The site on this BON domain-containing protein poses a mixed chemical problem. Hydrophobic side chains lie among acidic and basic ones across a helix, several strands and their loops, so a binder has to cover nonpolar surface while leaving the neighboring charges paired or solvated.

Target sequence: MEAEILSDGRVVLQGEVVRPTTSDDAENRVRRIESVSGVVNEIKVLSLSPRDSELRIALYRAIYDWNSPLFRYAMRAMPPIHIIVENGRVTLKGAVATQLESQLASNAANHVSGIFEVRNELRVDN

Starting minibinder, 65 residues: MKEITITEIIPDYDEDDNPTFLLIVEVDGEQVIVQVRVPPGVSPEEMLERLRRAAENGDIEFLLN

The predicted pose of the binder on its target:
Amino acid sequence: MEAEILSDGRVVLQGEVVRPTTSDDAENRVRRIESVSGVVNEIKVLSLSPRDSELRIALYRAIYDWNSPLFRYAMRAMPPIHIIVENGRVTLKGAVATQLESQLASNAANHVSGIFEVRNELRVDN
Amino acid sequence: MKEITITEIIPDYDEDDNPTFLLIVEVDGEQVIVQVRVPPGVSPEEMLERLRRAAENGDIEFLLN
Repeated sequence: MEAEILSDGRVVLQGEVVRPTTSDDAENRVRRIESVSGVVNEIKVLSLSPRDSELRIALYRAIYDWNSPLFRYAMRAMPPIHIIVENGRVTLKGAVATQLESQLASNAANHVSGIFEVRNELRVDN
Repeated sequence: MKEITITEIIPDYDEDDNPTFLLIVEVDGEQVIVQVRVPPGVSPEEMLERLRRAAENGDIEFLLN
């Protein structure tokens, strides 16, 4: 499975080289190149490593569960708990406000199927 | 004709703690997980808004700009 371009212009995943426009000043040219190049370089198809990606999704859902006090963190664009998964081994990094929140995150992660180990490296910043 | 739909957007971080998003994407009924980094000069909040709009419209043109 490769990231083929959907020909209607919706996705460019094949690393198509950004062509600078010849009609723009230098600032415009740089901005257009950076935008397209950044998107192409930052898109990965994770099908080659789906287990870890599935675990990251399951961990996100478990930690920021609708019924958890931690759910309030999920209202941000980037919630503060960084979930790192490597071969079924989970590390929780970042910062939470209370020791209870740190413990809740660890407990939630430990209940996710397929996890061999949970390492809690969260800081409590209050 | 291929249909591409973003069904879920999940905030995440890469190995270097850079902000990313995991997209659950359906391509012709098959699920693919795609990682998208936040481009330089774009805030994570702005990127999330772009992704939500793409999910609503089925339009991923923002990847070309």

All structures here are computed models, and every binding outcome is a prediction drawn from them rather than a measurement.

At the start, binder I10, I24 and I33 gather around I57 on the target helix, while binder P11, Y13, P19 and F21 surround M78 in a target loop. Each mutant is made from the working design, the best one so far, and compared with it.

## Mutant 1: F21L, V38Y, P39R

The predicted verdict on F21L, V38Y and P39R is essentially unchanged binding. The new arginine forms salt bridges with target E2 and E4, and the tyrosine reaches target A77. The smaller leucine, however, gives up target M78, as does binder P11 in the shifted pose. Gains and losses may cancel, and the starting design stays.

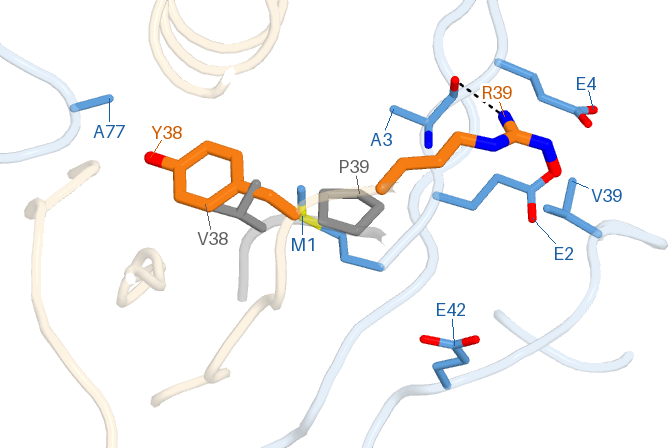
P39R and V38Y near target E2, E4 and A77, with old side chains in gray, new ones in orange and target residues in blue. In every panel, a dashed line is a polar contact in that particular model; the discussion ignores those that don't recur across predictions.

## Mutant 2: I10M, Y13H

With I10M and Y13H, the binder is predicted to bind much as before. Methionine covers target I57 and Y60 as isoleucine does. Histidine rests against target H82 and I84, but lacks the tyrosine's contact with target M78 and its hydrogen bonds to H82 and the P79 backbone. Fresh packing, including binder D17 against target I84, may compensate. Neither substitution is kept.

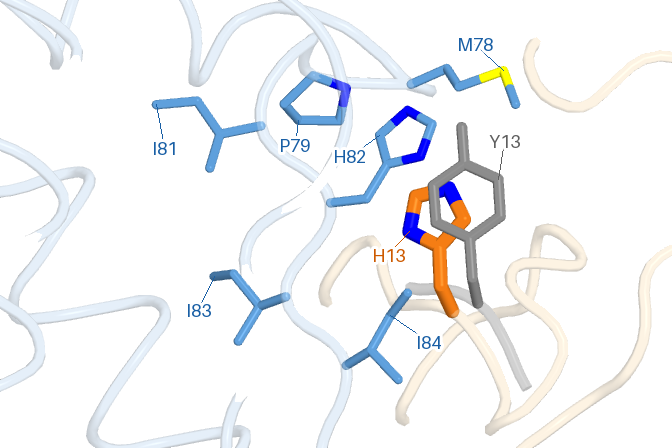
Y13H beside target M78, P79, H82 and I84.

## Mutant 3: E30D, E45S, N65L

The set E30D, E45S and N65L roughly matches the working design in predicted binding. Binder position 30 stays off the interface, the short serine only grazes target A77 where glutamate packs against it, and the terminal residue remains marginal. The binder adopts a different pose with no evident benefit, and the set is dropped.

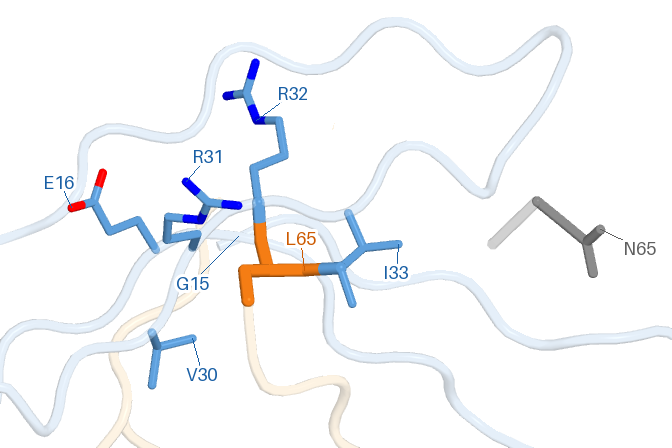
N65L near target E16 and V30, with the old binder laid onto the new pose.

## Mutant 4: T20S, Q31R, M47F

For T20S, Q31R and M47F, the computed verdict is improved binding. Binder Q31 has no lasting partner, whereas arginine forms a salt bridge with E54 on the target helix, despite the like charge of target R61 nearby. Binder position 20 still only brushes target M78, and position 47 makes no stable contact. The salt bridge is a plausible cause, though it is not tested alone. All three substitutions enter the working design.

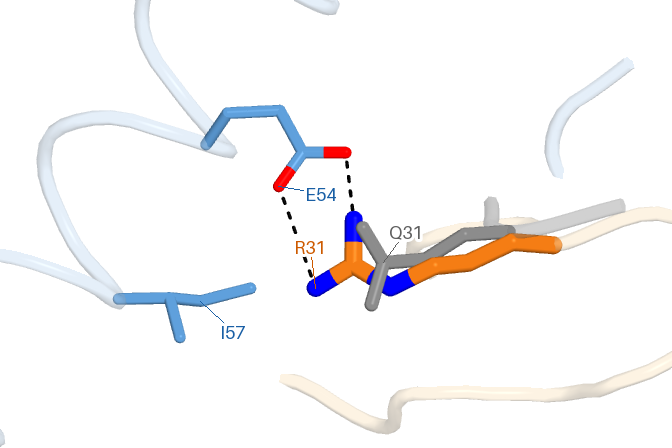
Q31R with target E54 and I57.

## Mutant 5: R31F, I33M, E45R

Carrying R31F, I33M and E45R, the binder is predicted to bind far less readily. It cannot be placed reliably, so only the old contacts offer clues. Phenylalanine cannot form the salt bridge to target E54, flexible methionine replaces a branched side chain seated on target S53, E54 and I57, and E45R reverses a charge beside target A77. Any of these could contribute, and none is kept.

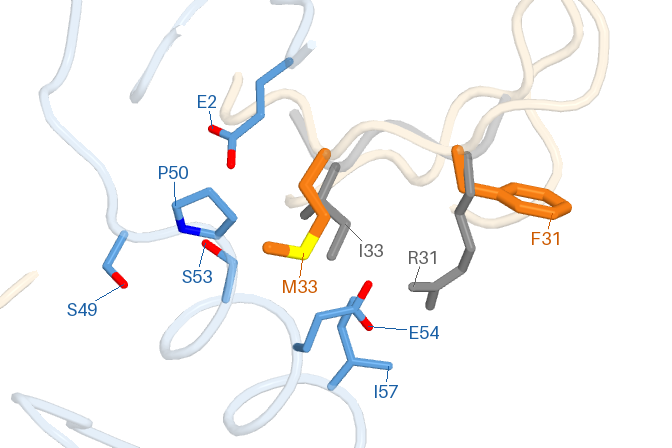
I33M and R31F near target S53, E54 and I57, with the mutant laid onto the earlier design's pose.

## Mutant 6: P11F, Y13W

The pair P11F and Y13W underperforms the working design in the prediction, and its placement is uncertain. Binder P11 normally nestles among target Y60, M78 and P79, while binder Y13 hydrogen-bonds to the backbone of that same P79. Larger rings may fit this loop poorly, and losing proline also frees the binder's backbone. The pair is discarded.

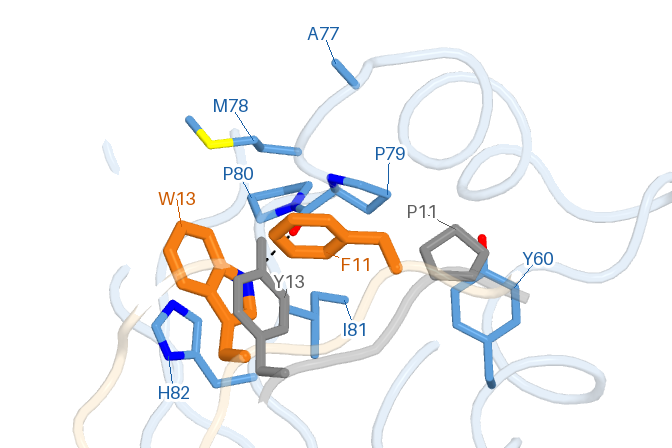
Y13W and P11F with target Y60, M78, P79 and H82.

## Mutant 7: T7K, D12S

The modeled verdict on T7K and D12S is improved binding. Serine gives up the aspartate's salt bridge with target R56, and binder position 7 stays out of contact. As the pose shifts, binder D17 gains target I84 and binder Q35 loses its packing against target L46. These contacts do not readily explain the gain, but the salt bridge appears dispensable. Both substitutions are carried forward.

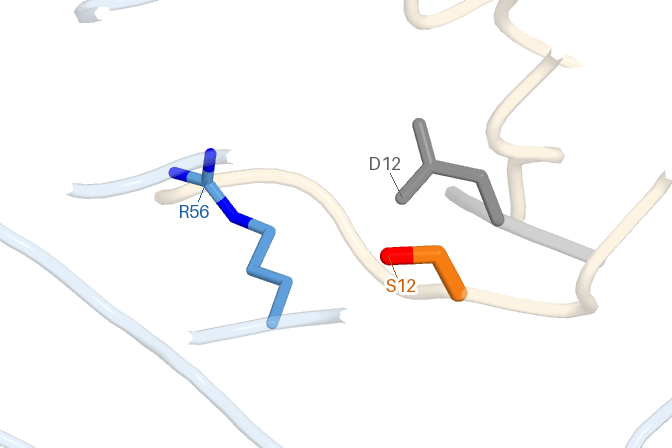
D12S beside target R56.

## Mutant 8: R50I, D59E

With R50I and D59E, the binder is expected to bind more readily. Isoleucine on the binder's first helix meets target I5, where arginine has no stable partner, and binder V42 and F47 join it. Binder E59 keeps the aspartate's contact with target R10 and adds a main-chain hydrogen bond to target V11. The hydrophobic cluster, the backbone pairing or both may be responsible. The pair is kept.

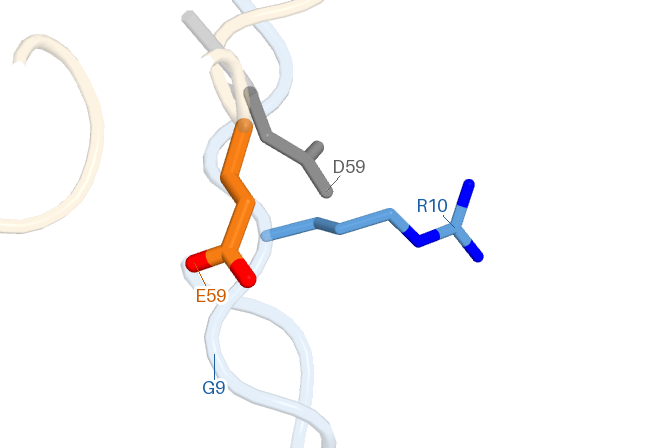
D59E near target G9 and R10, with the old binder laid onto the new pose.

## Mutant 9: M1S, D16E, Q35M

The set M1S, D16E and Q35M outperforms the working design in predicted binding. Binder positions 1 and 16 have no lasting contacts before or after. Binder M35 preserves the glutamine's backbone hydrogen bond with target M1 and also lies against target R56, whose long aliphatic stem may suit a flexible nonpolar neighbor. All three are adopted.

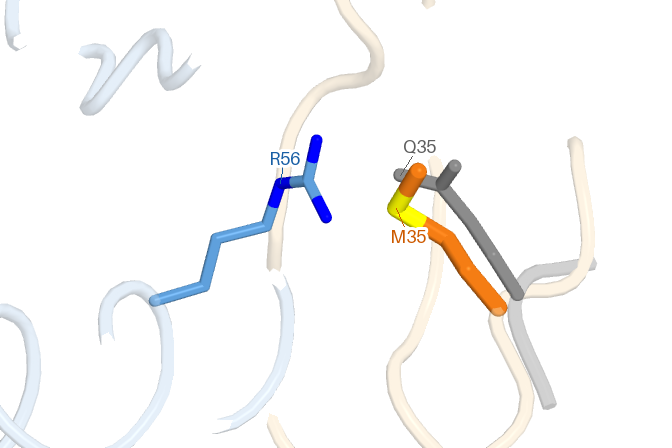
Q35M with target R56.

## Mutant 10: Y13R, D17A, N65K

For Y13R, D17A and N65K, the predicted verdict is sharply reduced binding, and no dependable pose emerges. In the working design, binder Y13 and D17 both hydrogen-bond to target H82 and cover it along with target I84, while binder N65 is peripheral. Removing the ring and the carboxylate together probably dismantles this patch. The working design stands.

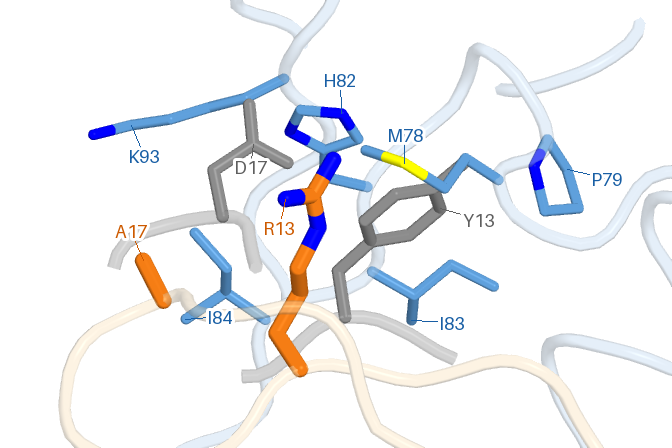
Y13R and D17A near target M78, H82 and I84.

## Mutant 11: I6L, V25L, E59D

Given I6L, V25L and E59D, the binder is predicted to bind more readily. Neither leucine engages the target, and the return to aspartate loses the contacts with target R10 and V11. The pose shifts, however: binder R37 pairs its backbone with target K44, binder M35 meets target L46, and binder I50 reaches target A3, while some other packing is lost. The leucines may act indirectly by adjusting the fold. All three substitutions are carried forward.

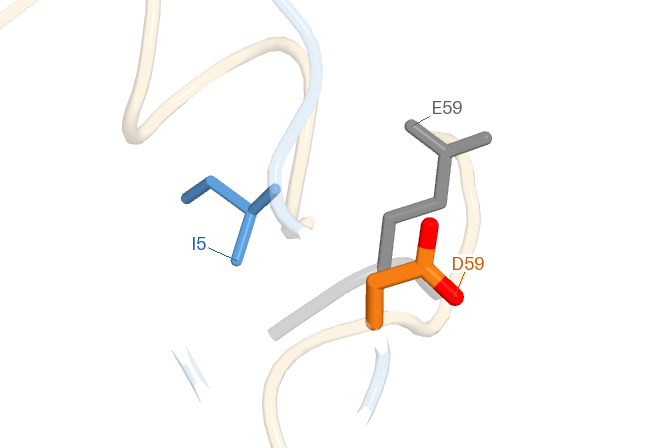
E59D near target I5, with the old binder laid onto the new pose.

## Mutant 12: D14W, R37D, A54I

The set D14W, R37D and A54I falls far below the working design in predicted binding. Tryptophan extends the contact with target L46 to L48, and aspartate keeps the backbone bond to target K44. But binder position 54 moves from target I5 to V40, and binder Y13 loses target I84 and its hydrogen bond to target P79. The added bulk may push the binder out of register, a cost that a new salt bridge from binder E16 to target K93 does not appear to repay. The set is rejected.

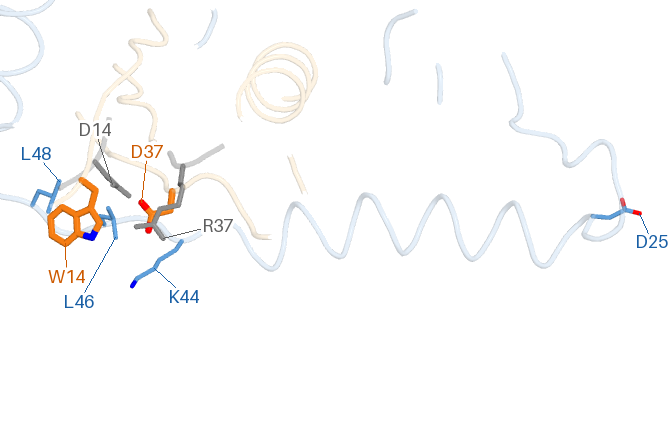
R37D and D14W with target K44, L46 and L48.

## Mutant 13: K2P, E49A, D59E

The computed verdict on K2P, E49A and D59E is little change in binding. None of the new residues holds a target contact, and the old ones have little to lose. Binder I50 and A54 slip away from the patch at target A3 and I5 without a clear penalty, which the contacts do not explain. Nothing is carried forward.

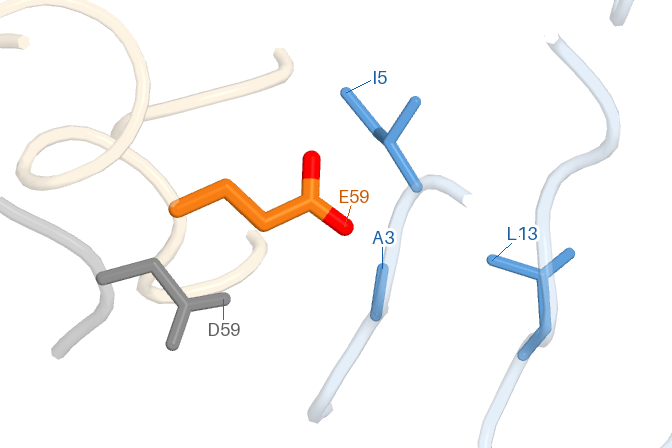
D59E with target A3, I5 and L13.

## Mutant 14: V36M, R37E, P40N

With V36M, R37E and P40N, the binder is expected to bind about as before. Methionine covers target I43 and V45 as valine does, and asparagine only skims target E42. Glutamate keeps the backbone bond to target K44 and adds packing there and at L46, while binder I50 loses target A3 and I5. The charge reversal is perhaps tolerated because binder position 37 pairs through its main chain. The working design is retained.

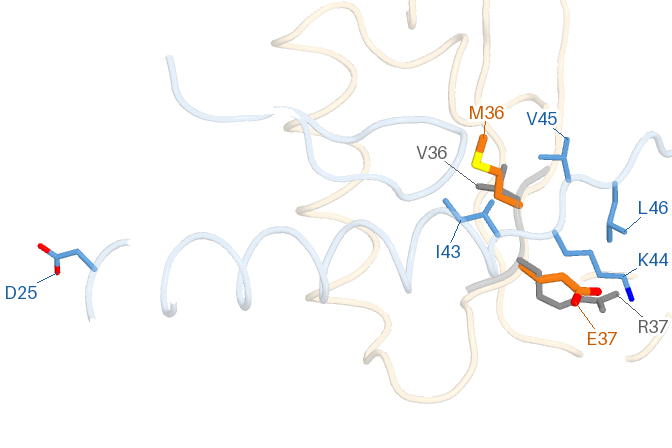
R37E and V36M along target I43, K44, V45 and L46.

## Mutant 15: V32R, D59E

The pair V32R and D59E is about level with the working design in modeled binding. Binder position 32 has no stable partner as either residue, glutamate loses the aspartate's faint touch on target I5, and binder A54 leaves that residue too. Glutamate at binder position 59 thus shows no evident advantage in this setting, and neither substitution is kept.

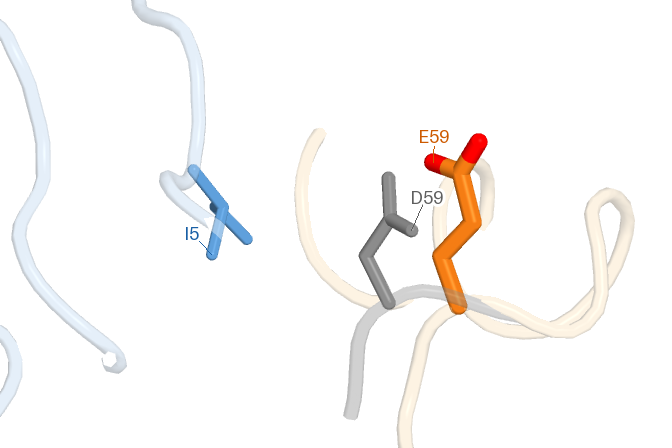
D59E beside target I5.

## Mutant 16: R31Q, M35Q

For R31Q and M35Q, which restore the starting glutamines, the predicted verdict is reduced binding. Binder Q31 loses the salt bridge to target E54. Binder Q35 keeps the backbone bond to target L46 and the packing against L46 and L48, but no longer reaches target R56. This agrees with mutants 4 and 9, though it does not separate the two positions. Arginine and methionine stay.

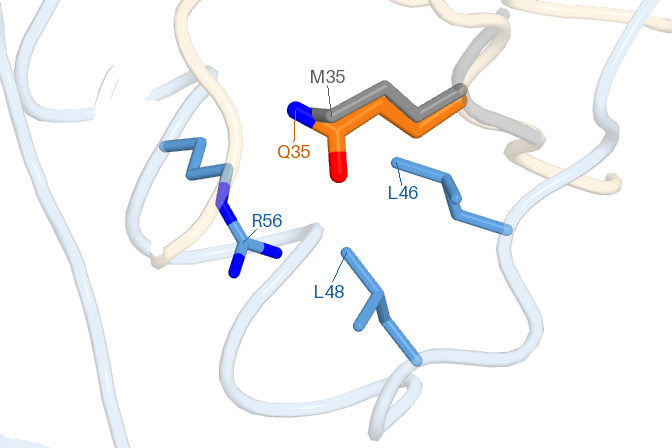
M35Q with target L46, L48 and R56.

## Mutant 17: Y13F, P19G, L63V

Carrying Y13F, P19G and L63V, the binder is predicted to bind less readily. Phenylalanine keeps the ring packing but has no hydroxyl, and the hydrogen bonds to target P79 and H82 disappear. Glycine scarcely reaches target M78, and binder P11 loses it too, although binder V63 gains a backbone bond to target L13. Since mutant 2 tolerates losing the same hydrogen bonds, thinner packing around target M78 or glycine's flexibility may share the blame. The set is dropped.

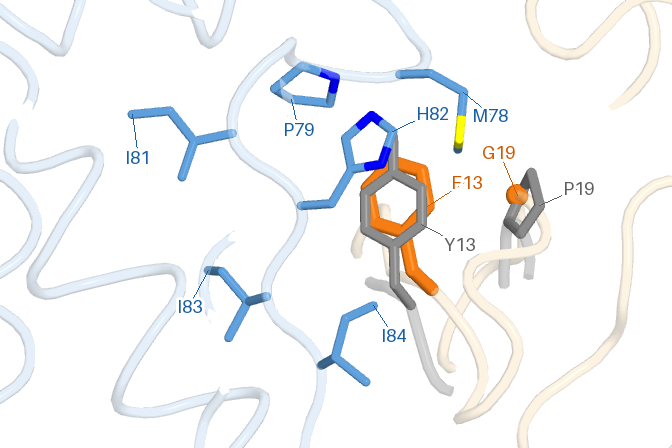
Y13F and P19G near target M78, P79, H82 and I84.

## The final design

The best design is mutant 11, which is predicted to bind far better than the start. It carries M1S, I6L, T7K, D12S, D16E, T20S, V25L, Q31R, Q35M, M47F and R50I, and its interface is modeled with confidence.

Final sequence: SKEITLKEIIPSYDEEDNPSFLLILEVDGERVIVMVRVPPGVSPEEFLEILRRAAENGDIEFLLN

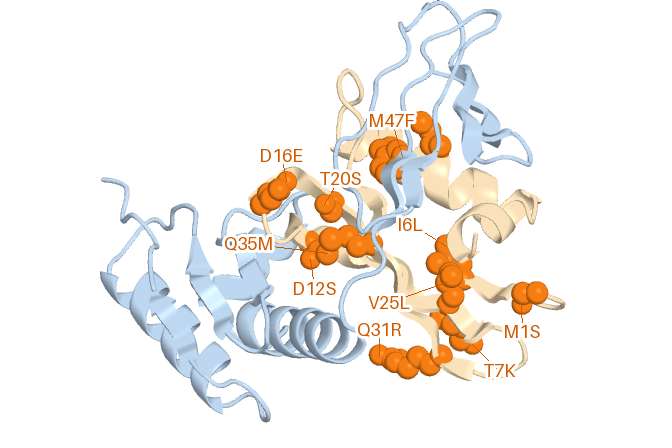
The whole final complex, with the target in pale blue, the binder in pale orange and side chains that differ from the start as orange spheres.

## What this target wants

Around target M78, P79, H82 and I84, the predictions favor keeping the binder's compact P11 and P19, with Y13 and D17 supplying both packing and hydrogen bonds. Histidine is tolerated at binder position 13, whereas tryptophan, arginine and phenylalanine each appear in poorer mutants, always alongside other substitutions.

On the target helix, the favored arrangement is an aliphatic center with charged edges. Binder I10, I24 and I33 cover target I57, while binder E8 and R31 pair with target R61 and E54, respectively.

Along target I43 to L46, the models favor backbone pairing through binder positions 35 and 37. Methionine suits binder position 35, valine or methionine suits 36, and either charge is tolerated at 37. Nonpolar binder F47, I50, A54 and F62 extend the interface over target A3, I5, I43 and V45, although the contacts from positions 50 and 54 can lapse without clear cost.

The predictions argue against combinations that crowd the binder's first strand with larger rings, strip away the partners of target M78 and H82, or remove the positive charge facing target E54.